# An antibody Fv against a LysR substrate-binding domain-containing protein

The starting design was an antibody Fv modelled against the helices and a short strand of a LysR substrate-binding domain-containing protein from Rhodobacterales. Every structure here was predicted, and every binding outcome was inferred from those predictions rather than measured.

Target: MSVEKVIDISISSNFHEFIPSAILRLQYIFPNIKIEVTAEGLTAFGTLEADVPKFEREVIYQIYREKIFHETLPLRQSLYQMLAL

Starting design: VH: QVQLQQSGPGLVKPSQTLSLTCGISGDSVSDGYVTYNWLRQSPSRGLEWLGRTKDGIIKGNDYAVSMKSRITINPDTSRNQFSLQLNSVTPEDTAVYYCARRAYSLDDDEEEYIDVWGRGTLVTVSS VL: QSVLTQPPSASGTPGQRVTISCSGSSSNIGSDYLNWYQQVPGKPPKLLIYYASKRASGVSDRFSGSKSGTSASLAISGLQSEDEADYYCEAQESNSVIYVFGGGTKLTVL

Structure prediction before any mutation:
């Protein structure tokens, strides 16, 4: 399998903290793609020719889901404690 | 409740630059998972998509192929607004211009739609 | 000329069912990205249907959408005078981030 760069994605700095967790899900969804964190966001390697727009949308989606998960964590922890007790 | 407030001149002379601004309340221009778009509507060309910011998570812009050489869209996070600049206008650029928010469905990232429209700004290009 | 073809007009009487078509090609309507907007005169467009058949929040169940092949349809049942408006379909071109609209259909309620 050739290792070719497919795309560089520039991600706004206020979302950079969510990139590592999003990559875990992206690699599951796109198992033939290697993703590296960069200073500007991420770079994807592999074969994505006809699917570049779909990959880009999935990156957006996974980062957004990590943000929402992170922002709702205090409420979810509080609810779990209430239900366990 | 997201609202969009458009501003800018309603009259522009040929060969000049059309400039419009769209203010956002109830959301952030960089909050993510939405994009902020410009469209226009005229009797002769109907409803046309002109371009957008990327969705606040990914930097950059997408522009309609026919507009790429003349259009610039700039987000401004400090003022929570985004702008349209269209260079070298002609009378054929006379239209009602809309700013709009395009969102993805929370259930599926392939479900996109414009869910909020500005009120529209008539821009007349006349000498 | 619009990439998506809609009839320029449609009409019906109160209580009737009216359909508005949107015809395209496999490069746009072949996917499920297809939205319908209502534009009442003097106002901006408003989302009715997204993803071919899903109603936007607050939209009456009198509105429904469907898609088959390269054609899509908006149906309005129990027609009311306030349904008199322009209706636009929107699709995305395959493998691109380009949005295209139909030419619009002016619905008259007789």
């Amino acid at each position: 399998m050739s290792v070719e760069k497919v795309i560089d994605i520039s991600i706004s700095s206020n979302f950079h903290e969510f990139i590592p967790s999003a990559i875990l899900r992206l690699q599951y969804i796109f198992p033939n793609i290697k993703i590296e964190v960069t200073a500007e966001g991420l770079t994807a390697f592999g074969t994505l020719e006809a699917d570049v727009p779909k990959f880009e949308r999935e990156v957006i989606y996974q980062i957004y889901r990590e943000k929402i998960f992170h922002e709702t964590l205090p409420l979810r922890q509080s609810l779990y404690q209430m239900l366990a007790l | 409740q997201v609202q969009l407030q458009q501003s800018g001149p309603g009259l522009v002379k040929p060969s000049q630059t059309l400039s419009l601004t769209c203010g956002i309340s109830g959301d952030s221009v960089s909050d993510g998972y939405v994009t902020y778009n410009w469209l226009r509507q005229s009797p002769s060309r109907g409803l046309e998509w002109l371009g957008r910011t990327k969705d606040g998570i990914i930097k950059g812009n997408d522009y309609a192929v026919s507009m790429k050489s003349r259009i610039t869209i700039n987000p401004d996070t400090s003022r929570n607004q985004f702008s349209l600049q269209l260079n070298s206008v002609t009378p054929e650029d006379t239209a009602v211009y809309y700013c709009a928010r395009r969102a993805y469905s929370l259930d599926d990232d392939e479900e996109e739609y414009i869910d909020v429209w500005g009120r529209g700004t008539l821009v007349t290009v006349s000498s | 000329q619009s990439v998506l073809t809609q009839p320029p007009s449609a009409s019906g009487t109160p209580g009737q069912r009216v359909t508005i078509s949107c015809s395209g090609s496999s490069s746009n309507i072949g996917s499920d990205y297809l939205n319908w907007y209502q534009q009442v005169p003097g106002k901006p467009p408003k989302l009715l249907i997204y993803y071919a058949s899903k109603r936007a929040s607050g939209v009456s169940d009198r509105f429904s959408g469907s898609k088959s092949g390269t054609s899509a349809s908006l149906a309005i049942s129990g027609l009311q005078s306030e349904d008199e408006a322009d209706y636009y379909c929107e699709a995305q071109e395959s493998n691109s981030v380009i949005y295209v609209f139909g030419g619009g259909t002016k619905l008259t309620v007789l």

Numbering runs sequentially along each chain. In CDR-H2, heavy-chain I57 and K59 made backbone-to-backbone hydrogen bonds with target S12 and S10, while I57 and I58 covered a largely hydrophobic patch around target I60. Heavy-chain K54 formed a salt bridge with target E56, and heavy-chain Y33 and Y104 leaned on the helical face.

## Mutant 1

Heavy-chain G56→Q + L106→F + E112→Q changed a glycine whose backbone hydrogen-bonded to target S12, and CDR-H3 residues that grazed target Y61, Y64 and R57. The calculation strongly disfavored it. No reliable binding geometry emerged, so the cause remained unclear.

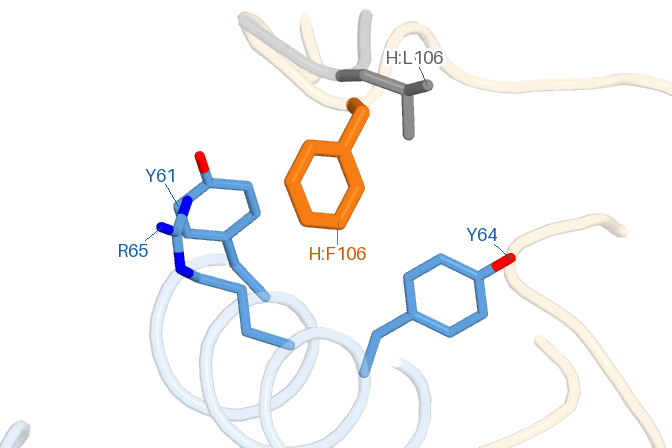
Heavy-chain L106→F near target Y61, Y64 and R65, with the old side chain gray, the new one orange and target residues blue. Here and below, any dashes link polar atoms that lie close in one sampled model; a bond that most other predictions lack is treated as absent in the text.

## Mutant 2

Heavy-chain I58→V shortened a side chain resting against target I9, E56 and I60. It was expected to make little difference, and the starting design remained the incumbent. Valine reached the same residues, suggesting that isoleucine's extra carbon was dispensable.

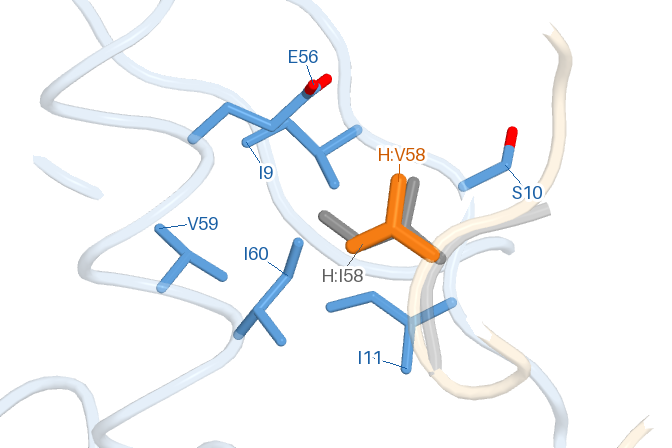
Heavy-chain I58→V among target I9, E56, V59 and I60.

## Mutant 3

Heavy-chain D55→Y + I58→F + K59→E + E110→D altered both I58's hydrophobic contact and K59's contacts with target S10 and S12. D55 had no stable partner, and E110 skimmed target K54 and R57. The set was expected to hurt. The antibody could not be placed reliably; crowding by phenylalanine was one possible cause.

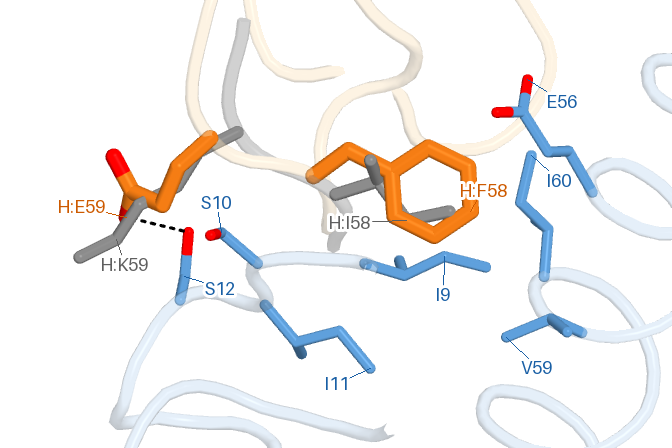
Heavy-chain I58→F + K59→E beside target I9, S10, S12 and I60.

## Mutant 4

In heavy-chain S30→P + D31→E + I57→D + L106→F, the most engaged residue was I57, nestled among target F15, I60, I63 and Y64. S30 and L106 made faint contacts, and D31 no lasting ones. The mutant was disfavored by the calculation.

The antibody shifted, and D57 only brushed target S12 and F15, losing the backbone bond, although F106 lay against target Y61 and Y64. The cost of burying a charge in a hydrophobic patch probably contributed.

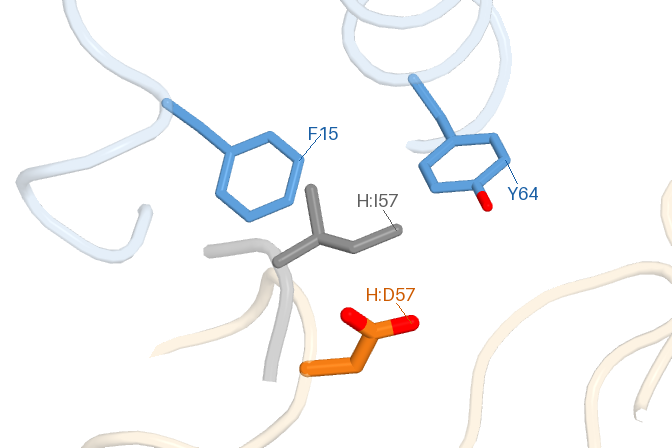
Heavy-chain I57→D near target F15 and Y64, with the old binder superimposed on the new pose.

## Mutant 5

Heavy-chain I57→V + K59→H + Y104→Q replaced both residues paired with the target backbone, plus a tyrosine lying against target R57. It was expected to hurt badly. With the complex uncertain, no single mutation could be blamed.

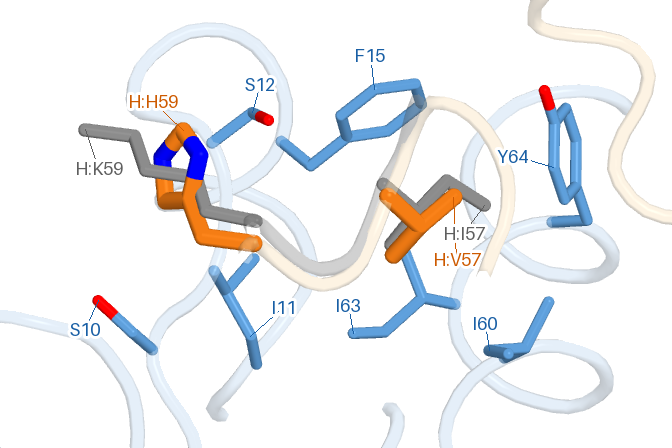
Heavy-chain I57→V + K59→H beside target S10, S12, F15 and I60.

## Mutant 6

Heavy-chain G32→W + I57→D + Y104→V changed a CDR-H1 glycine that grazed target F15, along with the contacts to the hydrophobic patch and target R57. The calculation heavily disfavored the combination and gave no dependable placement. Aspartate at 57 was again a plausible culprit, though never tested alone.

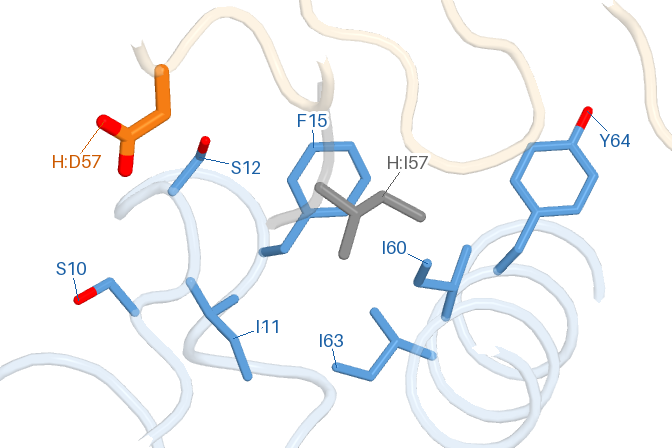
Heavy-chain I57→D among target F15, I60, I63 and Y64, with the mutant superimposed on the earlier pose.

## Mutant 7

Heavy-chain G56→L + I58→M + L106→S altered the glycine bonded to target S12, the isoleucine against target I9, and the leucine near target Y61 and Y64. This mutant was strongly disfavored. Its predicted arrangement was too uncertain to show why.

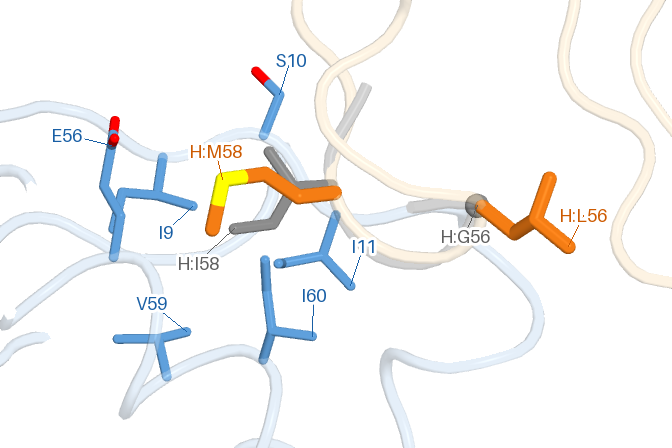
Heavy-chain I58→M + G56→L near target I9, S10, E56 and I60.

## Mutant 8

Heavy-chain Y33→F + G56→F + K59→V came with light-chain Q92→E. Y33 had touched target I60, Y61 and Y64, G56 and K59 had bonded to target S12 and S10, and Q92 had just reached target R57. The calculation was indifferent, so the incumbent stayed.

F33 kept only target Y64, but F56 met target F15 and Y64, V59 preserved the backbone bond, and E92 formed a salt bridge with target R57. Gains and losses may have cancelled. Evidently position 56 did not strictly require glycine.

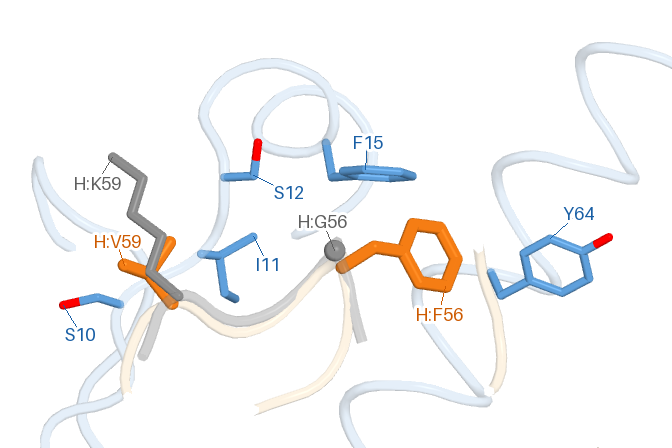
Heavy-chain K59→V + G56→F beside target S10, S12, F15 and Y64.

## Mutant 9

Heavy-chain Y33→A + I57→L + K59→A removed the ring on the helical face, reshaped the residue in the hydrophobic patch and trimmed the one over target S10. These changes were expected to hurt greatly. No trustworthy complex was obtained, perhaps because too much packing disappeared at once.

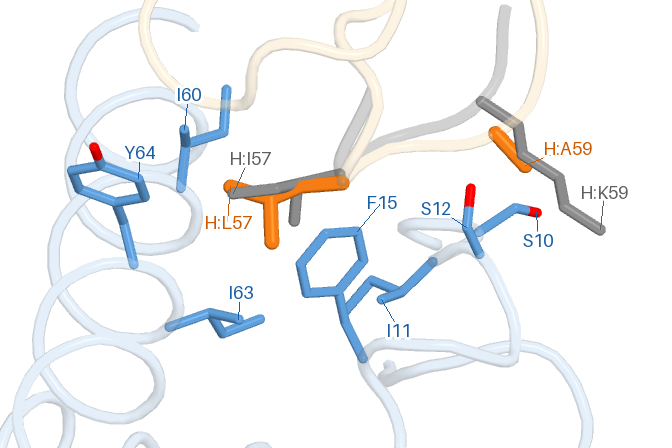
Heavy-chain I57→L + K59→A near target S10, F15, I60 and Y64.

## Mutant 10

Heavy-chain D55→G removed a CDR-H2 side chain with no persistent target contact. The calculation favored it, and it became the incumbent. Glycine found no partner either, so contacts did not explain the gain. Losing a charge or easing the loop's shape might have contributed.

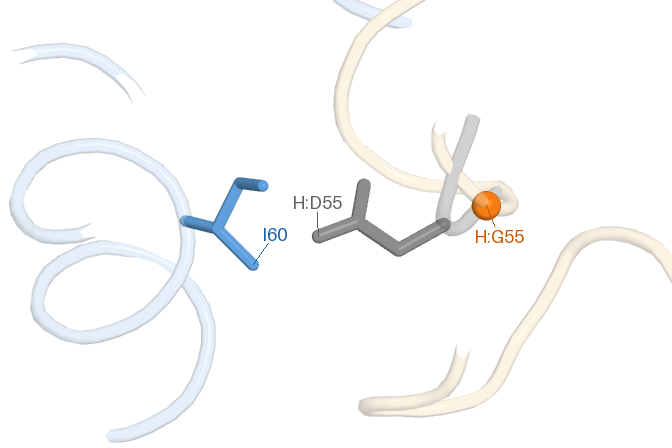
Heavy-chain D55→G with target I60.

## Mutant 11

Heavy-chain K54→L + G56→F + K59→E + Y104→E changed the salt-bridge partner of target E56, residues bonded to target S12 and S10, and a tyrosine now grazing target I60. Against the new incumbent, it was strongly disfavored.

Both hydrogen bonds survived, but L54 lost the salt bridge and E104 had no stable contact. Removing lysines and adding glutamates near the acidic target E56 probably worsened the charge match.

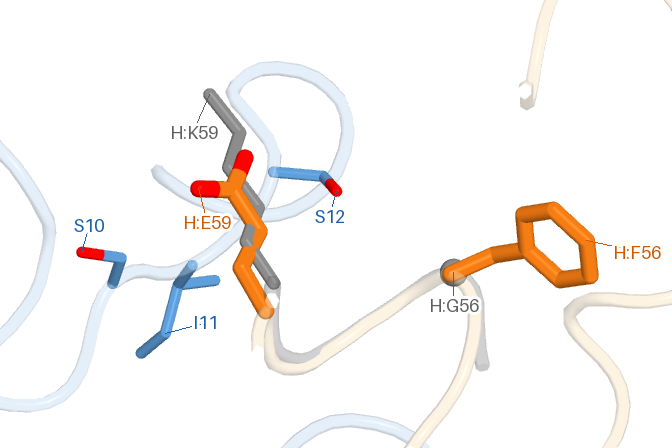
Heavy-chain K59→E + G56→F along target S10, I11 and S12.

## Mutant 12

Heavy-chain K59→V + S105→P + E111→Y was combined with light-chain N95→S. K59 had paired with target S10 and N95 had rested on target A50, while the other two lacked steady contacts. The set was expected to help, and all four mutations were carried forward.

V59 kept the backbone bond and also touched target S12, P105 and Y111 stayed unengaged, and S95 brushed target V52. Elsewhere, heavy-chain R52 gained a salt bridge with target E56, and heavy-chain Y104 and E112 settled against target I60 and R57. Heavy-chain Y33 lost target Y61, and G56 its bond to target S12. Valine's preference for strands or a reorganized CDR-H3 could have helped, but neither was isolated.

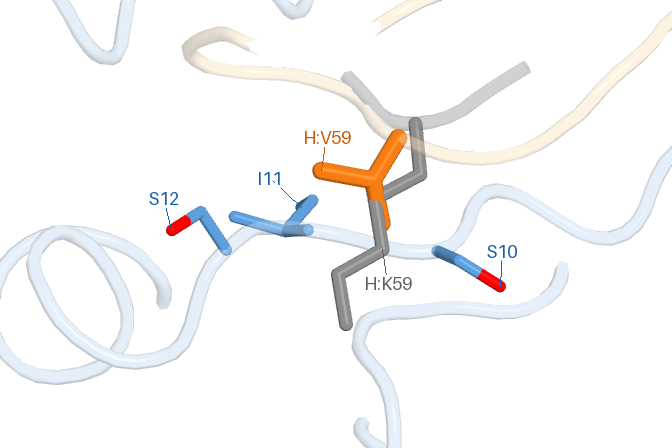
Heavy-chain K59→V along target S10, I11 and S12.

## Mutant 13

Heavy-chain G32→P + Y33→F + G55→V changed a glycine skimming target I60, a tyrosine against target Y64 and the unengaged position 55. Favored by the calculation, this mutant became the incumbent.

F33 contacted both target I60 and Y64, whereas P32 and V55 added no contacts. Replacing glycines may have steadied the loops and seated the ring better. The result also suggested that mutant 10 owed more to losing aspartate than to gaining glycine.

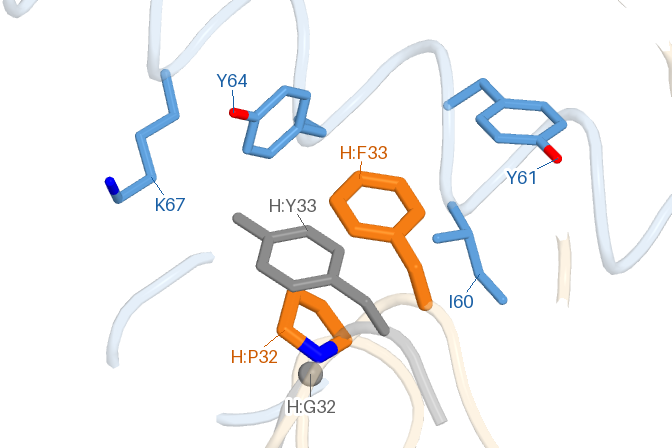
Heavy-chain Y33→F + G32→P near target I60, Y61 and Y64.

## Mutant 14

Heavy-chain F33→Y + L106→G + E110→D accompanied light-chain S94→G. F33 had covered target I60 and Y64, L106 now lay against target Y61 and Y64, E110 touched target K54, and S94 shared a backbone hydrogen bond with target V52. The mutations were expected to hurt.

Y33 lost target I60, G106 and D110 disengaged, and G94 merely grazed target A50. These scattered losses probably added up.

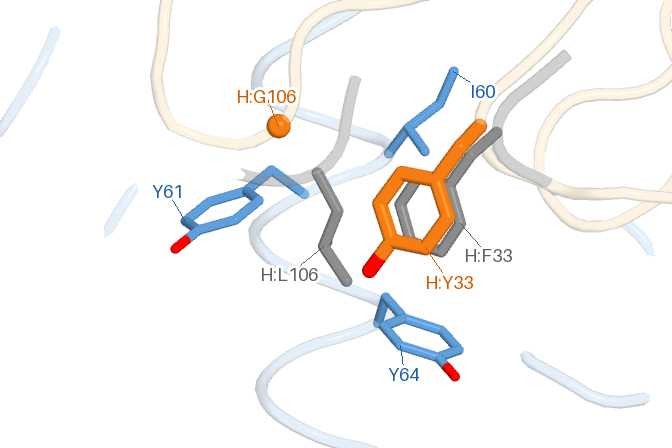
Heavy-chain F33→Y + L106→G beside target I60, Y61 and Y64.

## Mutant 15

Light-chain S96→R enlarged a CDR-L3 residue at the fringe of target V52 and P53. It was neither favored nor disfavored, and was not kept. Arginine's contacts were equally faint, suggesting a tolerant edge position.

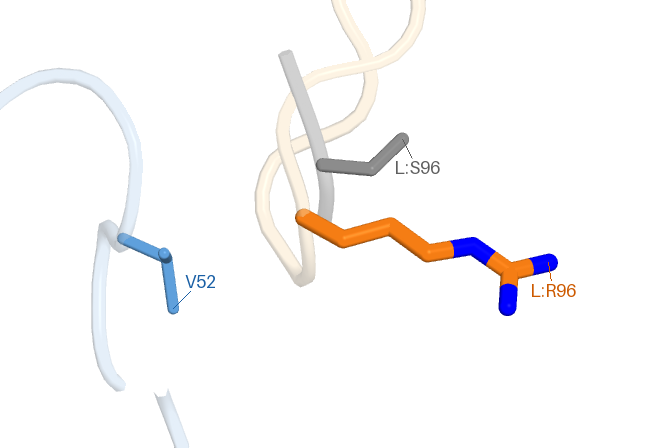
Light-chain S96→R near target V52.

## Mutant 16

Heavy-chain F33→H + K54→S and light-chain E93→M changed the ring on target I60 and Y64, a salt bridge to target E56, and a glancing contact with target P53. The calculation disfavored them.

H33 retained only target Y64, S54 disengaged, and M93 stayed peripheral. Heavy-chain G56 regained its bond to target S12, apparently too little to offset the lost packing and charge pairing.

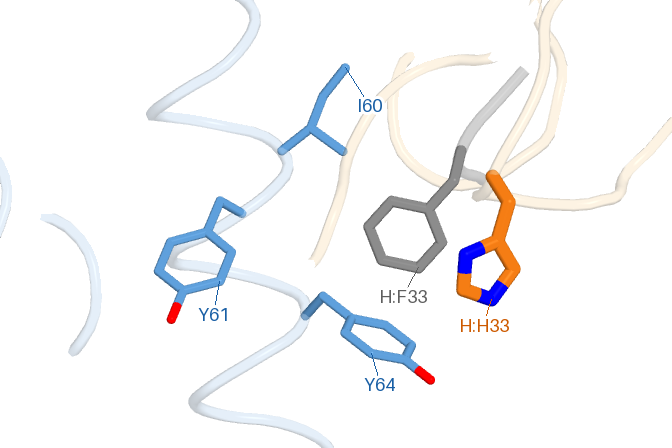
Heavy-chain F33→H beside target I60, Y61 and Y64.

## Mutant 17

Light-chain D32→N neutralized a CDR-L1 residue without a regular target partner. The expected effect was negligible, and the incumbent stood. Asparagine was likewise unengaged, so this charge seemed unimportant.

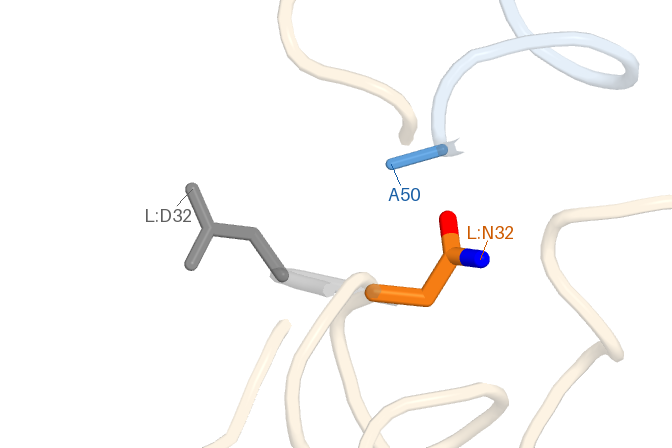
Light-chain D32→N with target A50.

## The final design

Mutant 13 was the best overall, and the calculation strongly favored it over the start. It carried heavy-chain G32→P + Y33→F + D55→V + K59→V + S105→P + E111→Y and light-chain N95→S, and its interface was predicted with confidence.

Final design: VH: QVQLQQSGPGLVKPSQTLSLTCGISGDSVSDPFVTYNWLRQSPSRGLEWLGRTKVGIIVGNDYAVSMKSRITINPDTSRNQFSLQLNSVTPEDTAVYYCARRAYPLDDDEYEYIDVWGRGTLVTVSS VL: QSVLTQPPSASGTPGQRVTISCSGSSSNIGSDYLNWYQQVPGKPPKLLIYYASKRASGVSDRFSGSKSGTSASLAISGLQSEDEADYYCEAQESSSVIYVFGGGTKLTVL

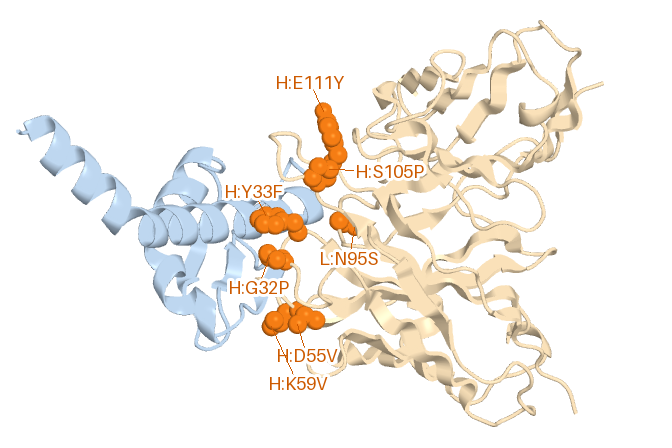
The final complex, with the target pale blue, the binder pale orange and side chains that differ from the start as orange spheres.

## What this target wants from a binder

The predictions favored a CDR-H2 that paired its backbone with target S10 and S12 while covering the adjacent hydrophobic patch. On the heavy chain, that meant isoleucine at 57 against target F15, I60, I63 and Y64, isoleucine or valine at 58, and valine as a good fit at 59. Along the helical face, the preferred design placed heavy-chain F33, Y104 and L106 over target R57, I60, Y61 and Y64.

Complementary charges bordered this core: heavy-chain R52 and K54 met target E56, and heavy-chain E112 met target R57. Light-chain Q92 and V97 covered target P53, and light-chain S94 bonded to the backbone of target V52.

The calculation disfavored mutants that replaced heavy-chain I57, removed the positive charge at 54, put glutamate at 59, or stripped the large side chains from 33 or 106. Those mutations always came with others, so each warning is an inference. The only gain traced to a single mutation came from replacing heavy-chain D55, a reminder that residues without steady target contacts can still influence predicted binding.